The target is an N-acetyltransferase domain-containing protein.

Target sequence: MEQIQELESARLRLRPWRDTDLAEFAAMCADPQVMRYFPKSLSRLESASVIGRFRGHFAEHGYGFWAVERKDTGAFIGFTGLSQIGFKAHFAPAVEIGWRLDPKHWGVGYASEAAWAVLRCAFDRLALDQVVSFTTEANVPSQKVMQAIGMQRDMAGDFEHPGLEPGHPLSKHVLYRISRAQWLETLHG

Starting minibinder sequence: MDLDKLQKENPKEYKKVLKDFKKELTKELKEEGNYELAEEIRNANFETLHYVYKEWSKEQAEKRKRR

Folding the sequences together gives this model.
Amino acid sequence: MEQIQELESARLRLRPWRDTDLAEFAAMCADPQVMRYFPKSLSRLESASVIGRFRGHFAEHGYGFWAVERKDTGAFIGFTGLSQIGFKAHFAPAVEIGWRLDPKHWGVGYASEAAWAVLRCAFDRLALDQVVSFTTEANVPSQKVMQAIGMQRDMAGDFEHPGLEPGHPLSKHVLYRISRAQWLETLHG
Amino acid sequence: MDLDKLQKENPKEYKKVLKDFKKELTKELKEEGNYELAEEIRNANFETLHYVYKEWSKEQAEKRKRR
């Protein structure tokens, strides 16, 4: 079976997107708290386009952003995964890791837990040499997740996101990296 | 209408339907001022367009029934 491989952690399943995920995902993307560090909230069609893009990435590359589900309740709680960079940047070409979870599920370590499973996939199954992550300078919560999974800030890597106009409040981004060698050090065996 | 069936039974027509949909949706989004999504749709592959078409179709049907 050449189906999309699911990933697991102790409490979470990272799985293919289902048609039924759109309602909950769209509610997340319309939520100002979730979208605080993004230029705007998304309409339902915009949210569907995001899911479609994630599915297309899986179809083209065999990996992407997974839907994240709690094992205990079956609840969809957001997404995490890997994506090739689709814009020009000093660090491109690169594979990014990213996540976005419903606020109802924050505060219990789910983002770090899911992202760790994704890094294991990136370095073990996909044999990538490096994974990057980036976010706005103000998005401290996401930076803490990056740190918790062993990524290190590239202090020389700050950049202006090319999808935003110069001077936009969200244009300045910080860059984190983790190499396969650094990943293996964090495993300690 | 049923893209899953069309994809299996007539791949050429399936691709034509999605290409036409891409052009139509891109134009509509530009007219609405949603240039970022319009550019994403214009560059989308068939898997992405397949999913977006299904959700777009549900929205259109609901709009016709309620207002």
């Amino acid at each position: 079976m050449e189906q999309i491989q699911e990933l697991e952690s102790a409490r979470l399943r990272l799985r293919p997107w289902r048609d039924t995920d759109l309602a909950e995902f769209a509610a997340m993307c319309a939520d100002p708290q979730v979208m605080r560090y993004f230029p705007k909230s998304l309409s339902r069609l915009e949210s569907a386009s995001v899911i479609g893009r994630f599915r297309g990435h899986f179809a083209e590359h065999g990996y992407g952003f997974w839907a994240v589900e709690r094992k205990d309740t079956g609840a969809f709680i957001g997404f995490t995964g890997l994506s090739q960079i689709g814009f020009k940047a000093h660090f491109a070409p690169a594979v990014e890791i990213g996540w976005r979870l419903d606020p109802k599920h924050w505060g219990v370590g789910y983002a770090s837990e899911a992202a760790w499973a994704v890094l294991r996939c990136a370095f073990d199954r996909l044999a990538l040499d490096q994974v990057v992550s980036f976010t706005t300078e103000a998005n401290v919560p996401s930076q803490k997740v990056m740190q918790a999974i062993g990524m290190q800030r590239d202090m020389a890597g700050d950049f202006e996101h090319p999808g935003l106009e110069p001077g936009h409040p969200l244009s300045k981004h910080v860059l984190y990296r983790i190499s396969r060698a650094q990943w293996l050090e964090t495993l300690h065996g | 209408m049923d893209l899953d069936k069309l994809q299996k039974e007539n791949p050429k027509e399936y691709k034509k339907v999605l290409k036409d949909f891409k052009k139509e949706l891109t134009k509509e989004l530009k007219e609405e001022g949603n240039y970022e999504l319009a550019e994403e749709i214009r560059n989308a592959n068939f898997e992405t367009l397949h999913y977006v078409y299904k959700e777009w179709s549900k929205e259109q049907a609901e709009k016709r029934k309620r207002r």

All structures and outcomes described here are computed predictions, and none has been checked by experiment.

Q: Binder Thr48, in helix 4, lies against target Gly52 and Arg53 and hydrogen-bonds to the Gly52 backbone. What does T48D do?

A: It is predicted to weaken binding, and the model cannot place the variant reliably on the target. A charged carboxylate is probably costly to bury so close to the target helix. The starting design remains the baseline.

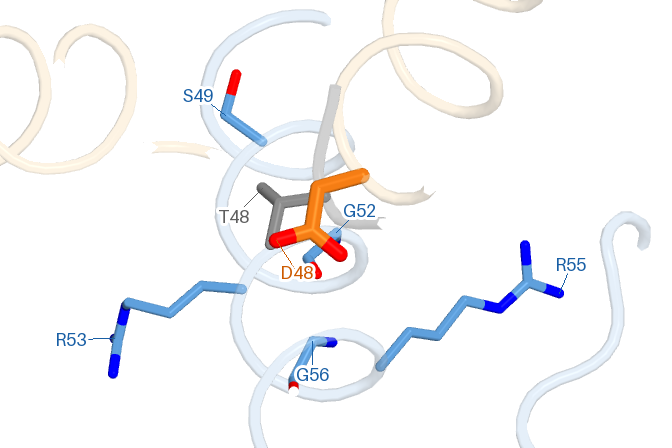
T48D near target Gly52 and Arg53, with the old side chain in gray, the new one in orange and target residues in blue. Here and below, any dashes link polar atoms that lie close in one sampled model; some don't hold up in repeat predictions, and the text doesn't count them.

Q: Binder Glu40, in helix 3, only grazes target Ser49 and Arg53. How does E40D fare?

A: Predicted binding is about the same. Asp40 forms a salt bridge with target Arg53, while binder Asn34 loses its hydrogen bond to target Glu46, so the two changes may cancel. The substitution is not kept.

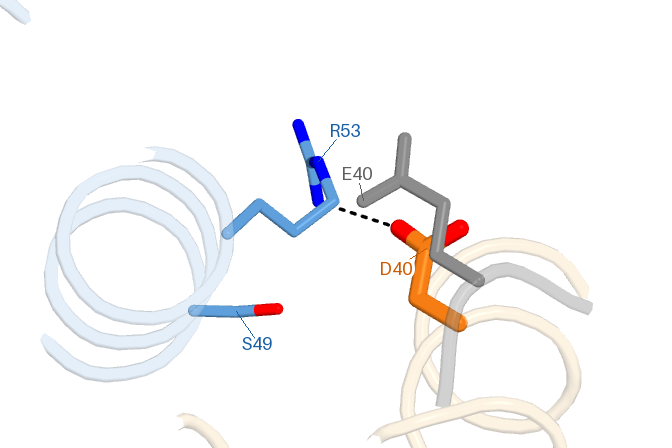
E40D beside target Ser49 and Arg53.

Q: Binder Glu47 contacts target Arg55, Gly56 and Ala59, forming a salt bridge with the arginine, while binder Glu59 just reaches target Arg44 and Leu45. What follows from E47Y+E59Q?

A: The pair is favored by the calculation and becomes the baseline. Tyr47 rests on target Arg55 and Gly56, and Gln59 stays peripheral. Elsewhere, binder Glu36 pairs with target Lys40, binder Val52 and Glu55 reach target Leu45, and binder Asn34 loses its hydrogen bond. An aromatic ring may suit the flat surface at a glycine, but neither substitution is tested alone, so the credit cannot be assigned.

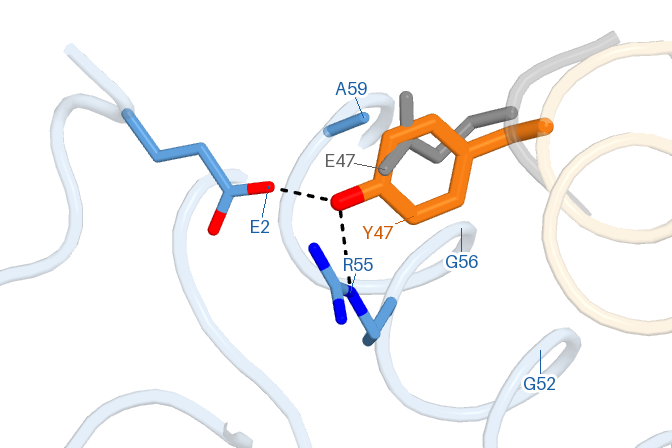
E47Y with target Arg55, Gly56 and Ala59.

Q: Binder Leu37, in helix 3, sits against target Leu45 and Glu46. What is the effect of L37F?

A: The predicted effect is large and positive. Phe37 keeps both contacts and extends to target Ser49. Binder Trp56 also gains contact with target Leu45, although binder Thr48 no longer rests on target Gly52. The broader ring probably covers this stretch of target helix more fully. Phe37 joins the baseline.

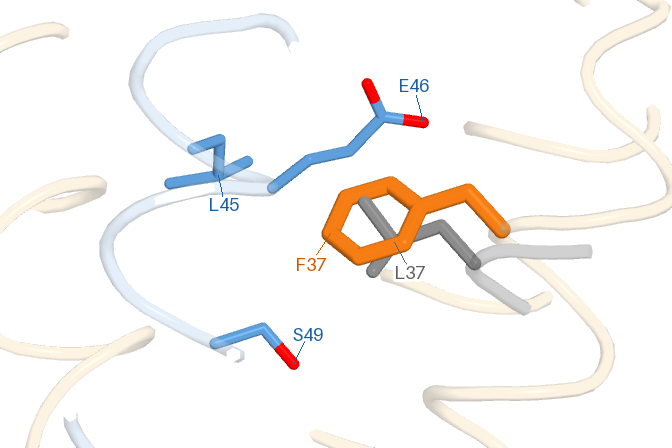
L37F against target Leu45, Glu46 and Ser49.

Q: Binder Glu36, in helix 3, forms a salt bridge with target Lys40. What happens when E36D shortens it?

A: The model finds no real difference, and the baseline stands. Asp36 has no lasting contact with the target, which suggests that the bridge contributes little, as is common for ion pairs exposed to water.

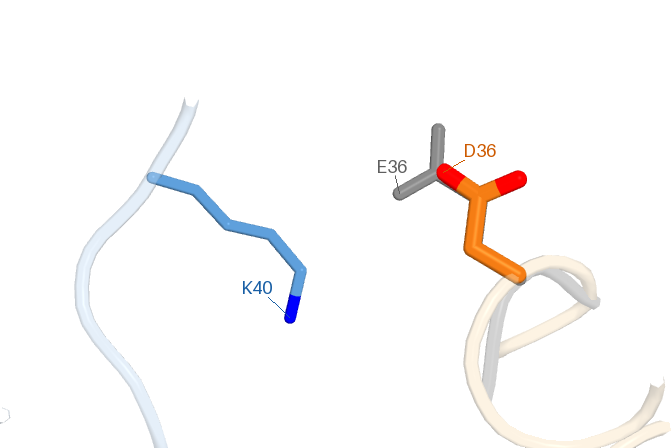
E36D and target Lys40.

Q: In the current baseline, binder Thr48 leans on target Ser49. How does T48V compare?

A: The variant is a better predicted binder and is carried forward. Val48 touches target Gly52 and Arg53 as well as Ser49. Valine has threonine's branched shape with a methyl in place of the hydroxyl. Together with the aspartate result, this suggests that the site prefers a nonpolar group.

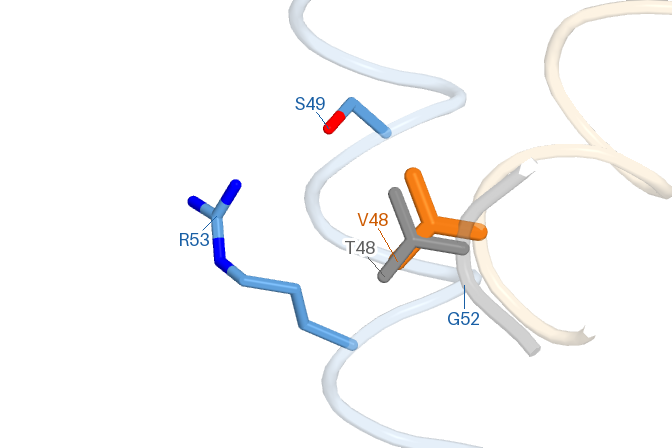
T48V among target Ser49, Gly52 and Arg53.

Q: Binder Tyr51, in helix 4, contacts target Asp19, Ala48, Ile51 and Arg55, and hydrogen-bonds to the backbone of target Arg18 and Asp19. What comes of removing its hydroxyl with Y51F?

A: Predicted binding is essentially unchanged. Phe51 lacks the hydrogen bonds but still meets target Ala48, Ile51 and Arg55. Those bonds may do little more than repay the cost of taking the hydroxyl out of water. The baseline keeps Tyr51.

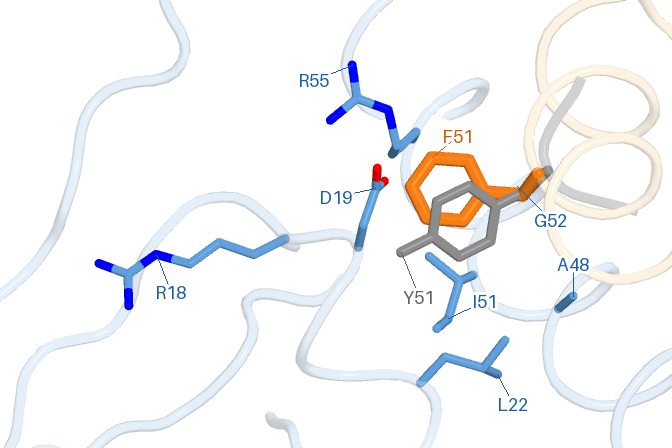
Y51F with target Arg18, Asp19, Ala48, Ile51 and Arg55.

Q: Binder Lys54, in helix 4, makes a salt bridge with target Asp19. What does K54H change?

A: By the model, this variant is less likely to bind, so Lys54 stays. His54 scarcely reaches target Asp19. Being shorter and mostly uncharged at neutral pH, histidine probably cannot replace the ion pair.

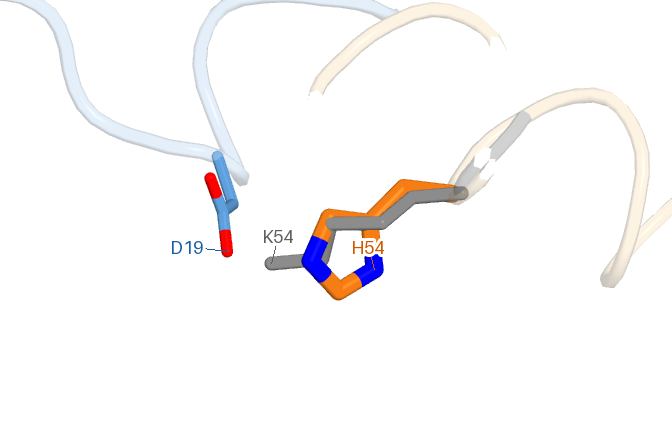
K54H opposite target Asp19.

Q: Binder Val52, in helix 4, fits against target Ala48 and Ser49. How does the model respond to V52H?

A: The substitution is strongly disfavored by the calculation and is dropped. No dependable bound arrangement emerges, so new contacts cannot be described. A rigid, polar ring plausibly fits badly where the two helices come close.

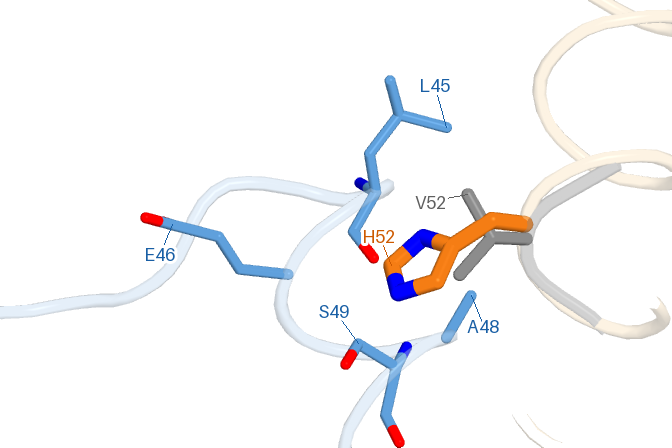
V52H, laid onto the baseline's pose, near target Leu45, Glu46, Ala48 and Ser49.

Q: What about V52M, at the same binder valine facing target Ala48 and Ser49?

A: The predicted effect is negative, and Val52 is retained. Met52 keeps both contacts and adds target Leu45, which also gains binder Leu25 as a neighbor but loses binder Gln59. Both replacements are larger than valine, so space may be limited, with flexible, nonpolar methionine easier to accommodate than histidine.

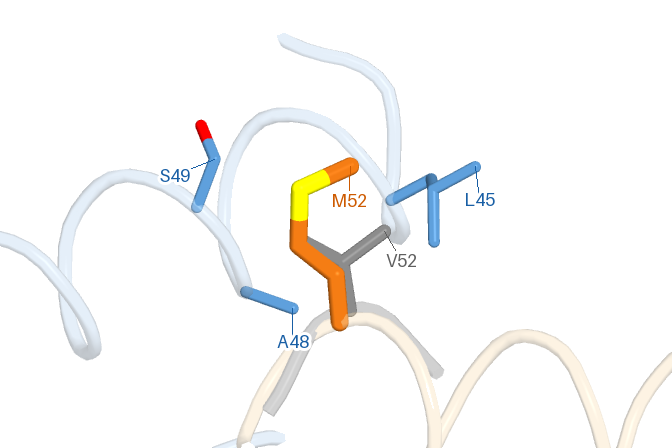
V52M beside target Leu45, Ala48 and Ser49.

Q: Binder Tyr51 still spans from target Arg18 and Asp19 to target Ala48, Ile51 and Arg55. What does Y51W do?

A: It is predicted to strengthen binding and enters the baseline. Trp51 gives up the backbone hydrogen bonds and the Arg55 contact, but covers target Trp17, Arg18, Asp19, Ala48, Ile51 and Gly52. Binder Tyr47 picks up contact with target Arg55. The larger ring likely fills more of the space between the target's loop and helix.

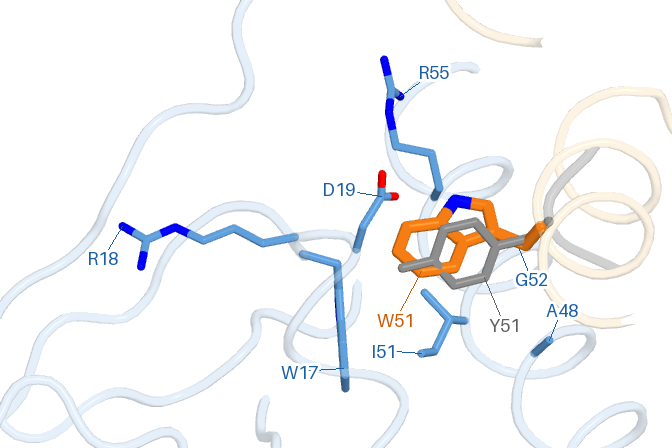
Y51W among target Trp17, Arg18, Asp19, Ala48, Ile51 and Gly52.

Q: Binder Trp51 now covers that patch, from target Trp17 across to Gly52. How does W51E fare?

A: The calculation rates the two about equally, and Trp51 stays. Glu51 loses the loop contacts and sits near the like charge of target Asp19, yet it lies along target Ala48, Ile51 and Gly52. It also forms a salt bridge with target Arg55, which binder Tyr47 releases. That ion pair may make up for the lost ring.

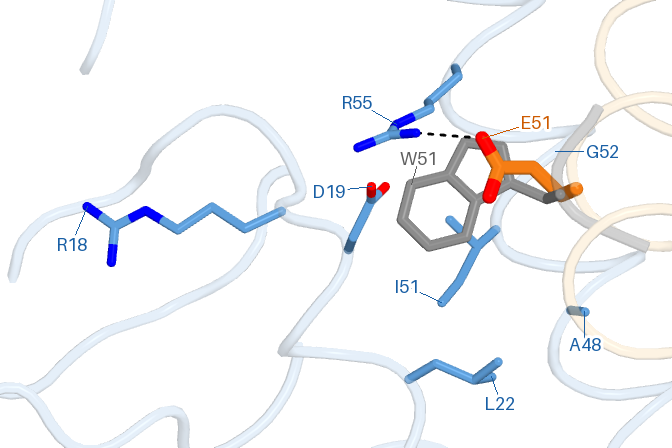
W51E with target Asp19, Ala48, Ile51, Gly52 and Arg55.

Q: Binder Glu36 remains paired with target Lys40. What is the result of removing its charge with E36L?

A: The predicted effect is neutral, and the baseline is unchanged. Leu36 makes no persistent target contact. As with aspartate here, the result suggests that this salt bridge is dispensable.

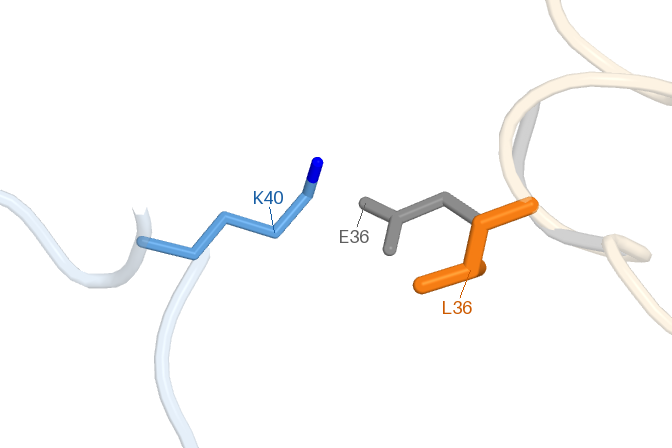
E36L and target Lys40.

Q: Binder Glu55, in helix 4, lies against target Leu22, Arg44 and Leu45 and forms a salt bridge with the arginine. What happens with E55I?

A: The variant is a far poorer predicted binder and is set aside. Ile55 touches the same residues plus target Ala48, and binder Trp51 gains contact with target Arg55, but the salt bridge is gone. The added nonpolar contact apparently cannot replace a charged partner for target Arg44.

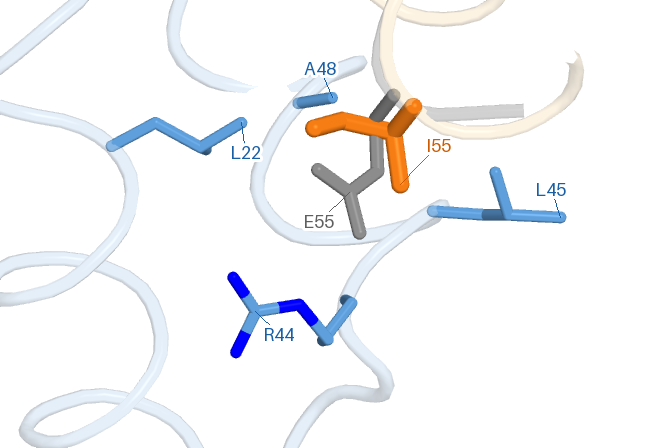
E55I against target Leu22, Arg44, Leu45 and Ala48.

Q: Binder Glu40 now hydrogen-bonds to target Ser49 and pairs with target Arg53, while binder Trp51 reaches from the target helix to Trp17 and Arg18 in the target loop. How does E40V+W51F compare?

A: The pair is predicted to weaken binding and is not adopted. Val40 has no stable target contact. Phe51 meets target Asp19, Ala48, Ile51 and Arg55 but misses the loop. Either loss could be responsible, since neither substitution is tested alone on this baseline.

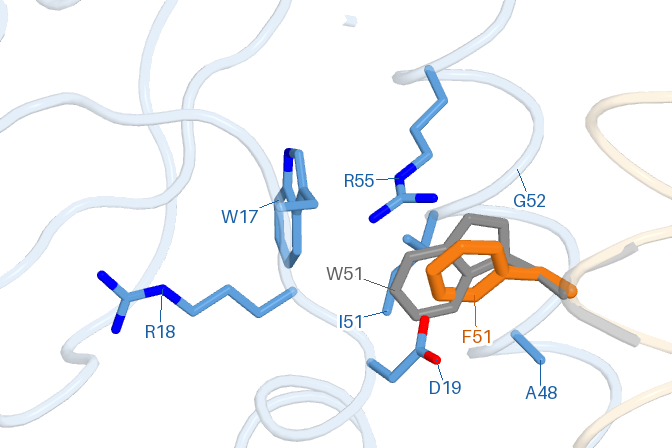
W51F with target Trp17, Arg18, Asp19, Ala48, Ile51 and Arg55.

The best design overall carries L37F+E47Y+T48V+Y51W+E59Q and is a far better predicted binder than the start, with a confidently modelled interface.

Final sequence: MDLDKLQKENPKEYKKVLKDFKKELTKELKEEGNYEFAEEIRNANFYVLHWVYKEWSKQQAEKRKRR

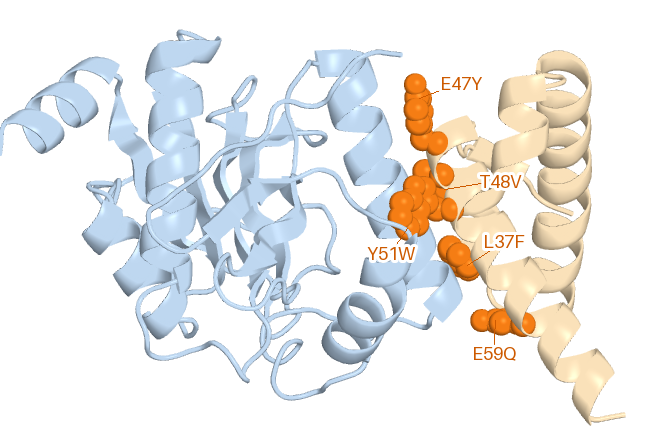
The whole final complex, with the target in pale blue, the binder in pale orange and side chains that differ from the start as orange spheres.

Against this target, the predictions favor a binder whose helices 3 and 4 fit closely along the target helix running from Arg44 to Ala59. On the binder, they favor an aromatic Phe37 over target Leu45, Glu46 and Ser49, and compact, nonpolar valines at positions 48 and 52. At binder position 51, tryptophan is preferred to tyrosine, although a glutamate that pairs with target Arg55 does about as well. Binder Tyr47 and Gln59 are supported only as a pair.

The predictions also favor keeping binder Lys54 opposite target Asp19 and, especially, binder Glu55 opposite target Arg44. An acidic residue at binder position 40 may help by pairing with target Arg53, whereas binder position 36 tolerates losing its salt bridge. The changes to avoid in the binder, by the model, are a negative charge at 48, larger side chains at 52, and loss of the charge at 54 or 55, even where the replacement touches more of the target.